The target is a ribosomal L7Ae/L30e/S12e/Gadd45 family protein from Eubacteriales.

Target sequence: MQKNKLLSMLGIAKRAGALSMGHDAAVNSLFSKKAEAIVLACDVSQRAERDMRILAEKHGSGVCVFRADITMEEIFLACGYKAGILAVCNPEFSKKIISLINE

Starting minibinder sequence: MKKEIIEKLFDKYLDILMEVYIKNPYKFDEEAAKEVKKKRDEELSKYPEEVRKEFFEKLKKVQGKFLLEAYSALQ

In silico complex, binder last:
């Protein structure tokens, strides 16, 4: 996983308006069908991860949930907003971010 | 058409932005914008004008001050 590239791309996605940050924003993006992928910080609780995976299965047809090796503090430094749950709301950004997570 | 081509071009554009931004994380200046433009135009030169026009229309649809400023500075 290419951590610096992933954080850089998350920062670009945030500035492009393609990133919904925080639990409530991510849930709203799932219900409105705007979410293309969900990214979880590695320091989010197991309960929060489980609950988000359940919600994505029920309401996010085709939306996958990824736990990335990045902390909420690293997300804050890259994006200017601290959150453990991110929704990527653009297909091109989503594809790139998933690729970076899986590399 | 060329939906897959436009998607690949936008993906490449994101790679260019990421590589340039990593080098200058706190300073996206005129030299960084020139580097992005050079690499973008080299990639776009491989395609007919119709494809290039569609790419820029897609770029305009993606909201964000950072992307809009990089697009405008490179016009």
């Amino acid at each position: 996983m290419q951590k610096n590239k992933l954080l850089s791309m998350l920062g670009i996605a945030k500035r492009a308006g393609a990133l919904s940050m925080g639990h409530d924003a991510a849930v709203n993006s799932l219900f409105s069908k705007k979410a293309e992928a969900i990214v979880l910080a590695c320091d989010v609780s197991q309960r929060a991860e489980r609950d988000m995976r359940i919600l994505a299965e029920k309401h996010g047809s085709g939306v996958c949930v990824f736990r990335a090796d990045i902390t909420m503090e690293e997300i804050f430094l890259a994006c200017g907003y601290k959150a453990g749950i991110l929704a990527v709301c653009n297909p091109e950004f989503s594809k790139k971010i998933i690729s970076l997570i899986n590399e | 058409m060329k939906k897959e081509i436009i998607e690949k071009l936008f993906d490449k554009y994101l790679d260019i932005l990421m590589e340039v931004y990593i080098k200058n994380p706190y300073k996206f200046d005129e030299e960084a914008a020139k580097e992005v433009k050079k690499k973008r135009d080299e990639e776009l030169s491989k395609y007919p004008e119709e494809v290039r026009k569609e790419f820029f229309e897609k770029l305009k649809k993606v909201q964000g001050k950072f992307l809009l400023e990089a697009y405008s500075a490179l016009q």

All structures and binding outcomes here are predicted by computer, not measured.

What does E57K, in the binder's helix 3, do? Predicted binding is about the same. Neither side chain makes steady contact with the target, so the starting design remains the baseline, which only an improved mutant replaces.

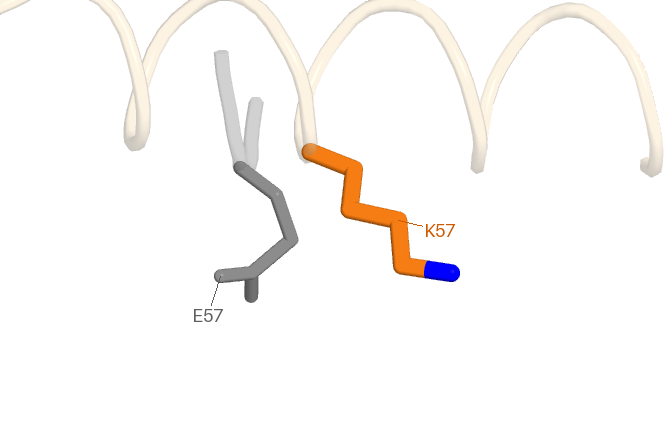
E57K, with no target residue near enough to draw; close-ups show old side chains in gray, new ones in orange and target residues in blue. In every panel, a dashed line is a polar contact in that particular model; the text follows the consensus of the predictions, so the two can differ.

Does E19D, in helix 1, make a difference? The mutant performs much like the baseline in silico. Glutamate has no lasting target partner in this pose, and the shorter aspartate finds none either.

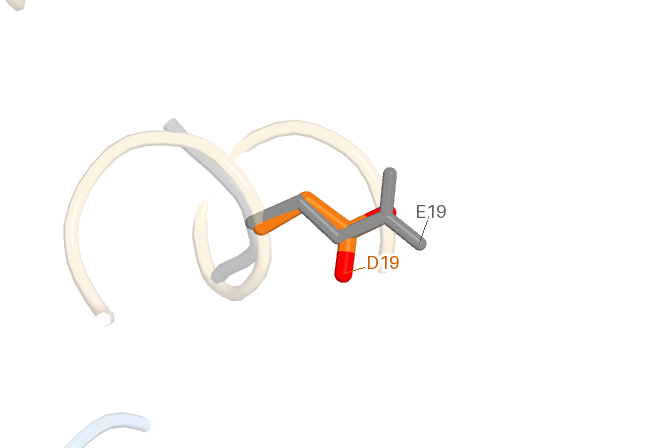
E19D, with no target residue within drawing range.

What about F28L in the loop, with Q63M and S72L in helix 3? This mutant is expected to be a far stronger binder and becomes the baseline. Where Q63 only grazed target A16 and G17, M63 nestles against A16 and F93. Binder L28 meets target R15, while L72 makes no steady contact. Binder V62 and K65 also settle against target F93 and A16, respectively. Methionine plausibly suits this nonpolar patch better than glutamine, though the mutations were not tested separately.

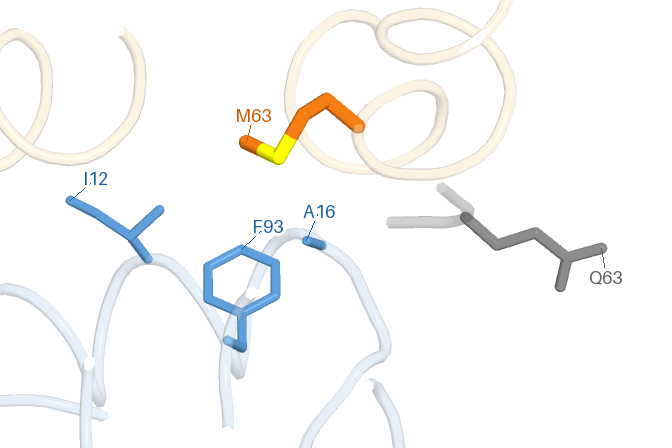
Q63M with target I12, A16 and F93, the old binder overlaid on the new pose.

How does F66Y, in helix 3, fare? It is predicted to diminish binding. Binder F66 lies against target I12, R15 and A16, with a backbone hydrogen bond to R15. Tyrosine loses that bond and the I12 contact, suggesting that its hydroxyl keeps the ring from seating as well.

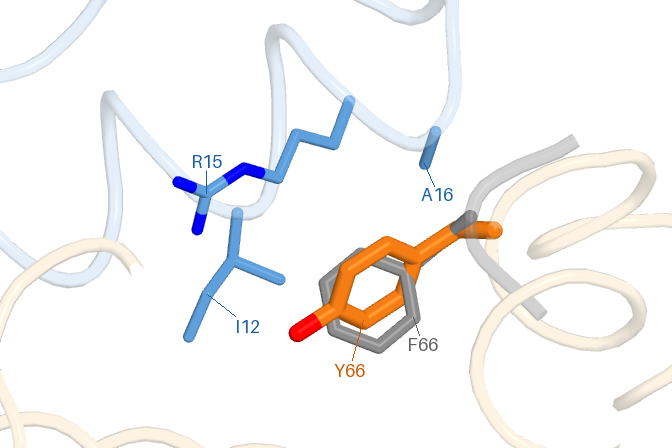
F66Y beside target I12, R15 and A16.

What if M63R in helix 3 accompanies the reversions L28F and L72S? Predicted binding is far weaker. Binder F28 still rests on target R15, and S72 stays out of contact, but R63 gives up target F93 and only skims A16 and G17. A charged side chain on this nonpolar patch is the likeliest cause.

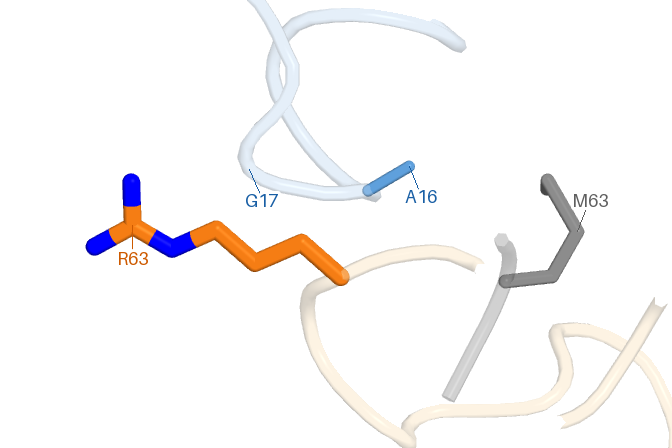
M63R with target A16 and G17, the old binder overlaid on the new pose.

How do I22A in helix 1, L28R in the loop and E69K in helix 3 work together? The mutant underperforms in silico. Alanine gives up most of I22's contact with target N4, K5 and S8. Binder R28 leaves target R15, which position 69 brushes before and after. A new salt bridge from binder D29 to R15 apparently cannot offset the losses.

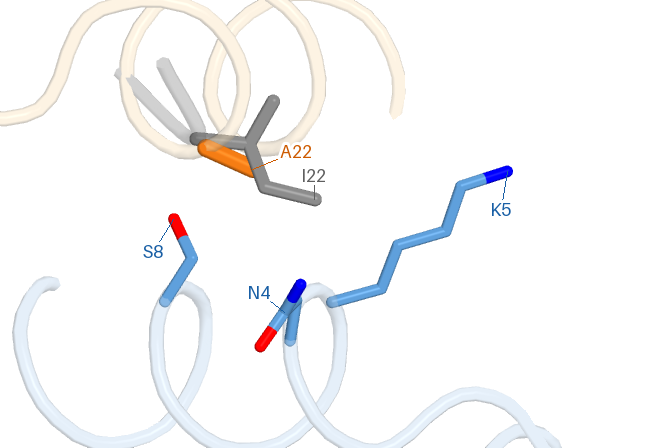
I22A near target N4, K5 and S8.

What follows from D11S in helix 1? Predicted binding hardly changes. A salt bridge to target K96 becomes a hydrogen bond, so a negative charge seems dispensable here.

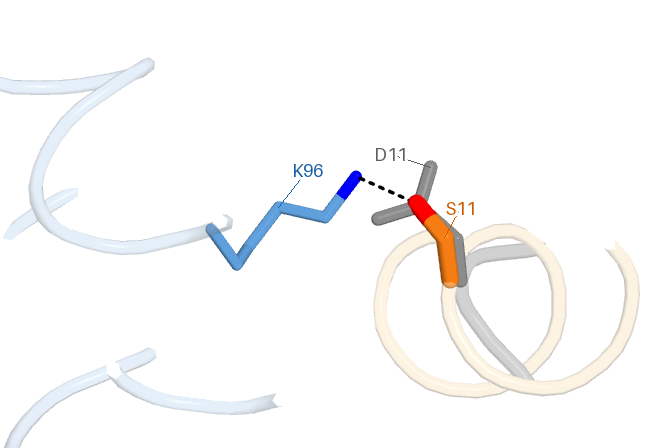
D11S facing target K96.

And L17I in helix 1, with V62R and F66Y in helix 3? Together they are predicted to diminish binding greatly. Binder I17 keeps target I12, but R62 trades nonpolar contact with target F93 for a salt bridge to E92 and a backbone hydrogen bond to N90. Binder Y66 leaves target I12 and R15 to lie against A16, G17, A18 and N90, hydrogen bonding to C89's backbone. The pose shifts, and the new polar links seem poor substitutes for the original fit.

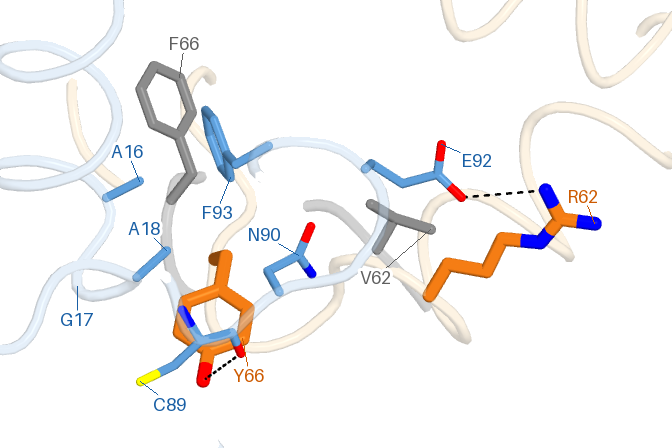
F66Y and V62R with target A16, G17, A18, C89, N90, E92 and F93, the old binder overlaid on the new pose.

What does the loop mutation L28R do alone? It comes out about level with the baseline in silico, despite losing contact with target R15. That contact appears optional, which points toward I22A, E69K or the combination to explain the earlier mutant containing L28R.

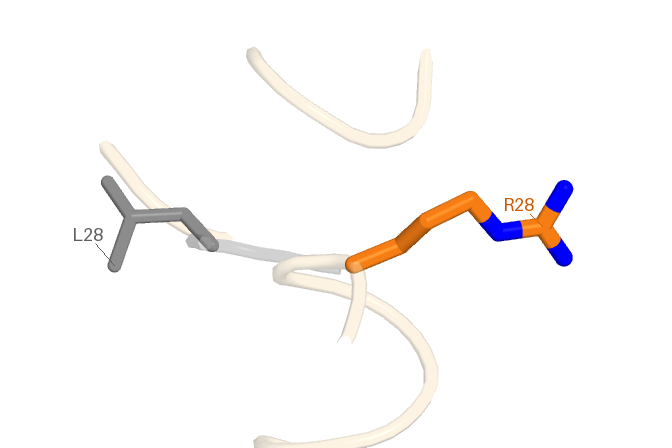
L28R, the old binder overlaid on the new pose, with no target residue near enough to draw.

What happens with L28A in the loop plus K58E and M63E in helix 3? The mutant is expected to be a far weaker binder. It cannot be placed reliably on the target, so only the old contacts offer clues. Binder K58 formed a salt bridge with target E92, which glutamate could repel, and E63 would bring charge to target A16 and F93.

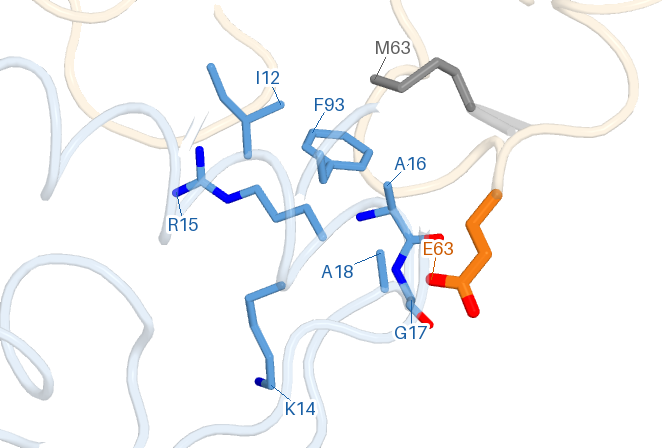
M63E overlaid on the baseline pose, with target residues including I12, R15, A16 and F93.

Does F10L in helix 1 change things? Predicted binding is weaker. The phenylalanine ring leans on target E92, whereas leucine scarcely reaches it, and binder K58 loses its contact and salt bridge with E92 as well. The larger ring may help organize this edge of the interface.

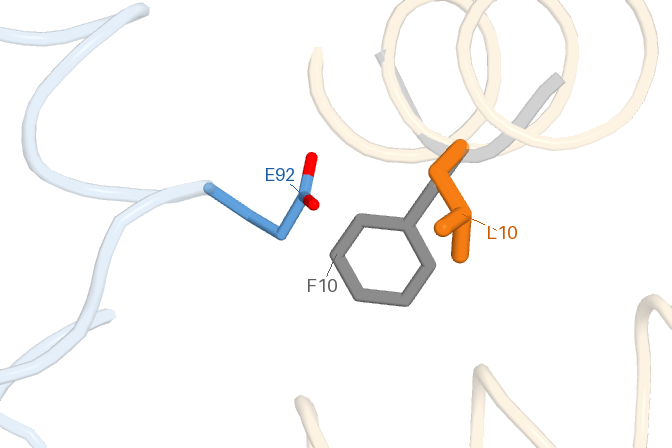
F10L next to target E92.

What of K58L, in helix 3? The mutant is expected to bind about as well as the baseline. Leucine loses the salt bridge and only brushes target E92. That charge pair therefore seems expendable, and its loss alone is unlikely to explain F10L.

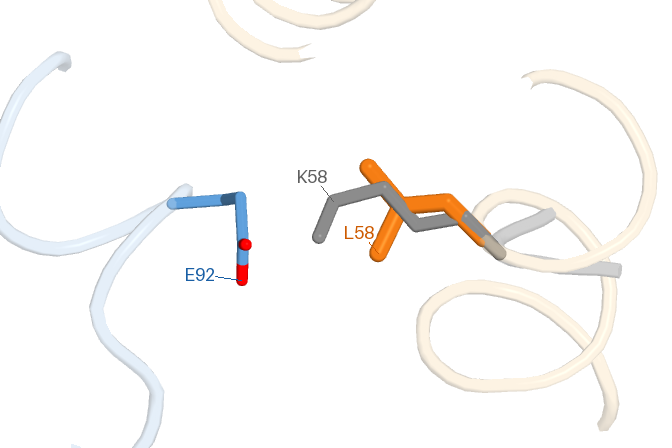
K58L next to target E92.

How does helix 1 take D11S, M18E and I22L together? This mutant underperforms in silico. Binder E18 forms salt bridges with target K5 and K96 but abandons methionine's nonpolar partners, M9 and L100. Binder S11 has no steady contact, and L22 loses target S8. Since D11S alone was neutral, lost hydrophobic contact at position 18 is a reasonable, though unproven, explanation.

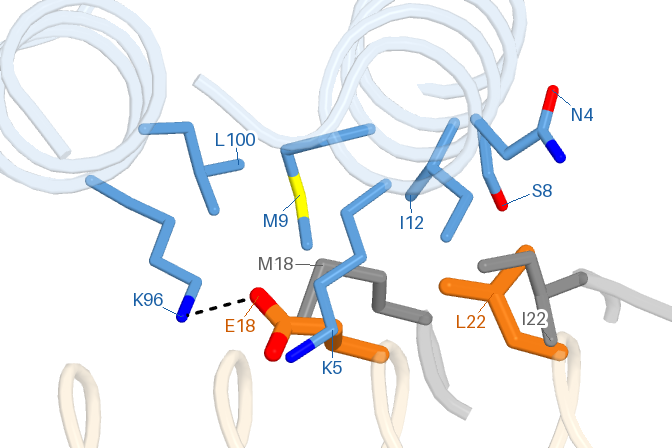
M18E and I22L with target N4, K5, S8, M9, I12, K96 and L100.

Where does I22V, also in helix 1, lead? Predicted binding is essentially unchanged. Valine keeps target N4 while letting go of K5 and S8, suggesting that a smaller branched side chain is enough here.

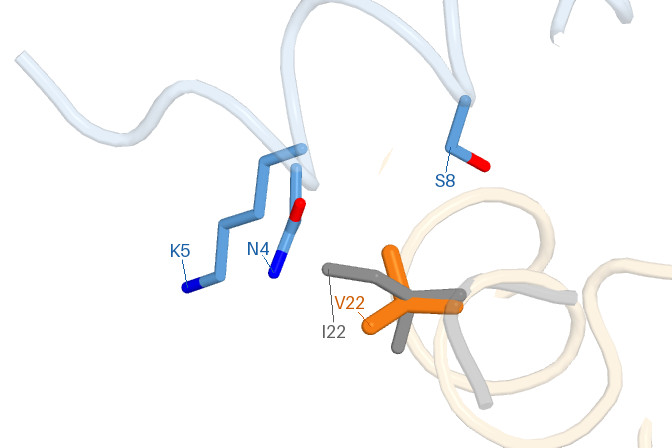
I22V near target N4, K5 and S8.

What comes of F66W in helix 3? The mutant is expected to be a weaker binder. Tryptophan still covers target I12, R15 and A16 but, like tyrosine, lacks the backbone hydrogen bond to R15. K58L lost that bond without penalty, so the larger ring's fit may matter more, though the contacts do not settle it.

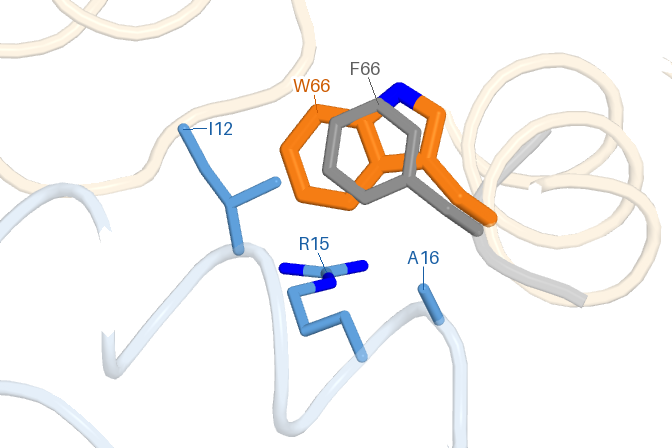
F66W beside target I12, R15 and A16.

What if M18E in helix 1 joins V62S and F66I in helix 3? Predicted binding is far weaker, and no dependable pose emerges. In the baseline, binder M18 touches target K5, M9 and L100, binder V62 touches F93, and binder F66 touches I12, R15 and A16. Changing them all probably removes too much of the hydrophobic fit, but no one mutation can be blamed.

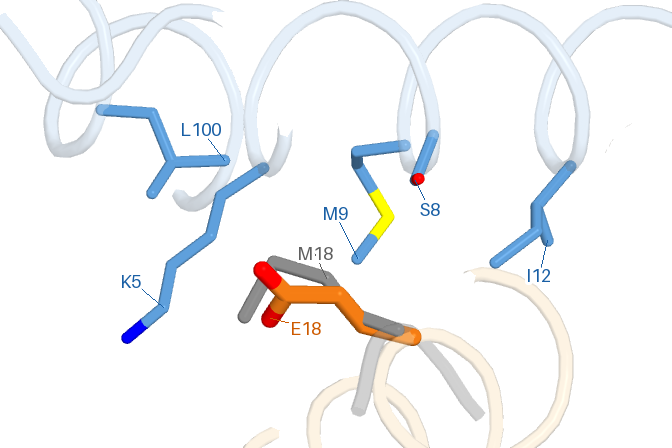
M18E with target K5, S8, M9, I12 and L100.

How does D11Q, in helix 1, compare? It is predicted to boost binding and is carried into the baseline. In place of aspartate's salt bridge to target K96, glutamine hydrogen bonds to the side chain and backbone of target E92 and lies along K95 and K96. Binder E19 also gains a salt bridge to target K5. The longer, neutral amide seems to reach partners that aspartate and serine cannot.

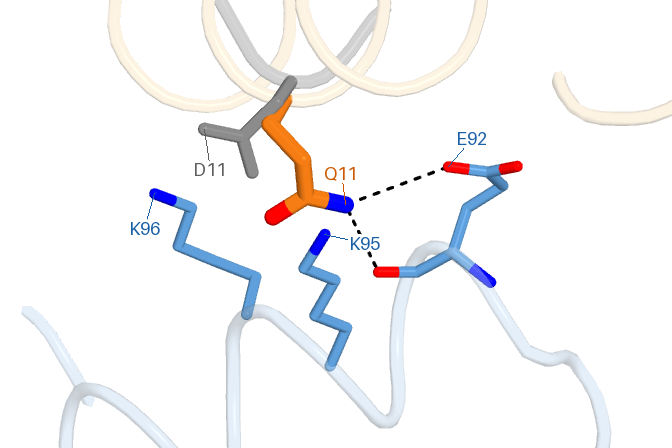
D11Q among target E92, K95 and K96.

What do Y21S in helix 1, Y26F in the loop and V62T in helix 3 add up to? The mutant roughly matches the new baseline in silico. The binder tyrosines only grazed target S8 and R15, respectively, so there was probably little to lose. Threonine, shaped much like valine, preserves the contact with target F93.

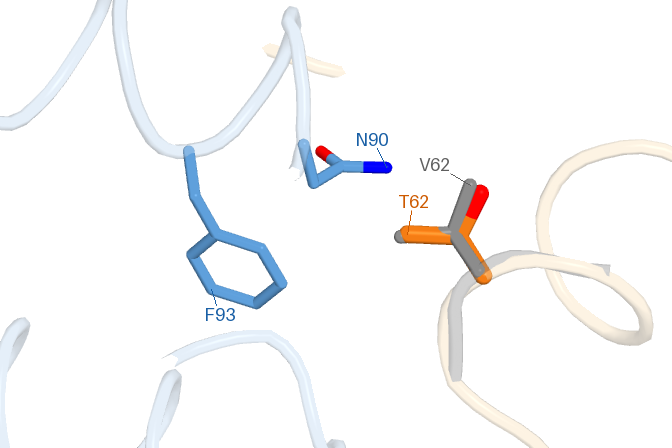
V62T near target N90 and F93.

What about Q11D and M18Q in helix 1, with L28F in the loop? They are predicted to diminish binding sharply. Binder D11 regains its salt bridge to target K96 but forfeits the hydrogen bonds to E92. Binder Q18 keeps target K5 and M9 but loses L100, while F28 rests on target R15. Undoing D11Q probably accounts for part of the drop, and a polar residue at position 18 may add to it.

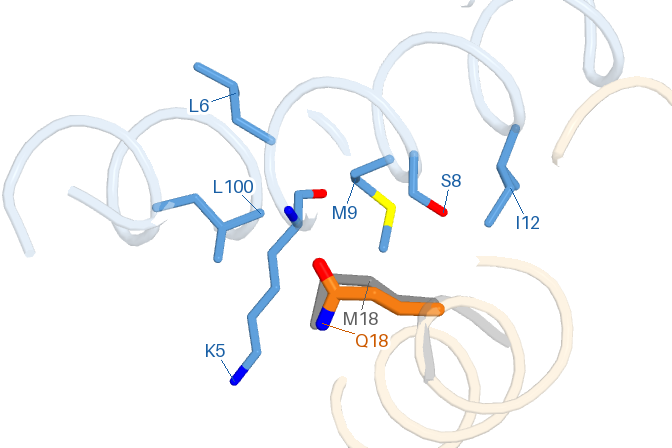
M18Q with target K5, L6, S8, M9, I12 and L100.

The best design overall carries D11Q, F28L, Q63M and S72L, and is expected to be a far stronger binder than the starting design.

Final sequence: MKKEIIEKLFQKYLDILMEVYIKNPYKLDEEAAKEVKKKRDEELSKYPEEVRKEFFEKLKKVMGKFLLEAYLALQ

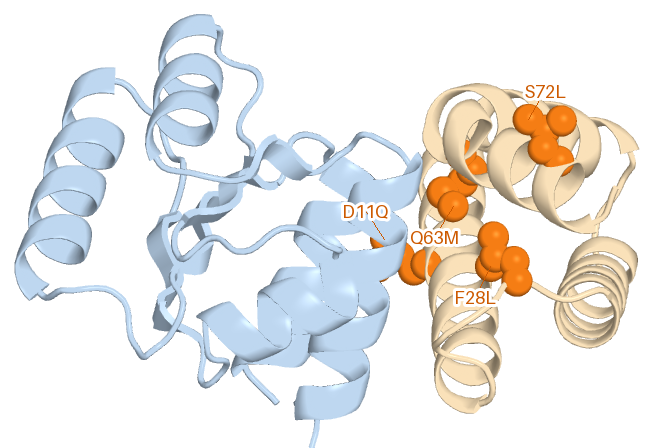
The final complex, with the target in pale blue, the binder in pale orange and side chains that differ from the start as orange spheres.

For this target, the predictions favor a binder whose helices 1 and 3 cover the nonpolar surface formed by target M9, I12, A16, F93 and L100. Binder L14 and L17 contribute, along with methionines at 18 and 63 and a compact, branched residue at 62, although the evidence for these three positions comes from combined mutations. Single mutations favor phenylalanine over tyrosine or tryptophan at 66, phenylalanine over leucine at 10, and glutamine at 11, where it can hydrogen bond to target E92. Isoleucine or valine serves at 22, while positions 28 and 58 tolerate some change.

The predictions argue against charged or polar residues at binder positions 18 and 63, a larger ring at 66 and, less certainly, arginine at 62 or alanine at 22. Above all, they favor keeping the central hydrophobic contacts over exchanging them for salt bridges.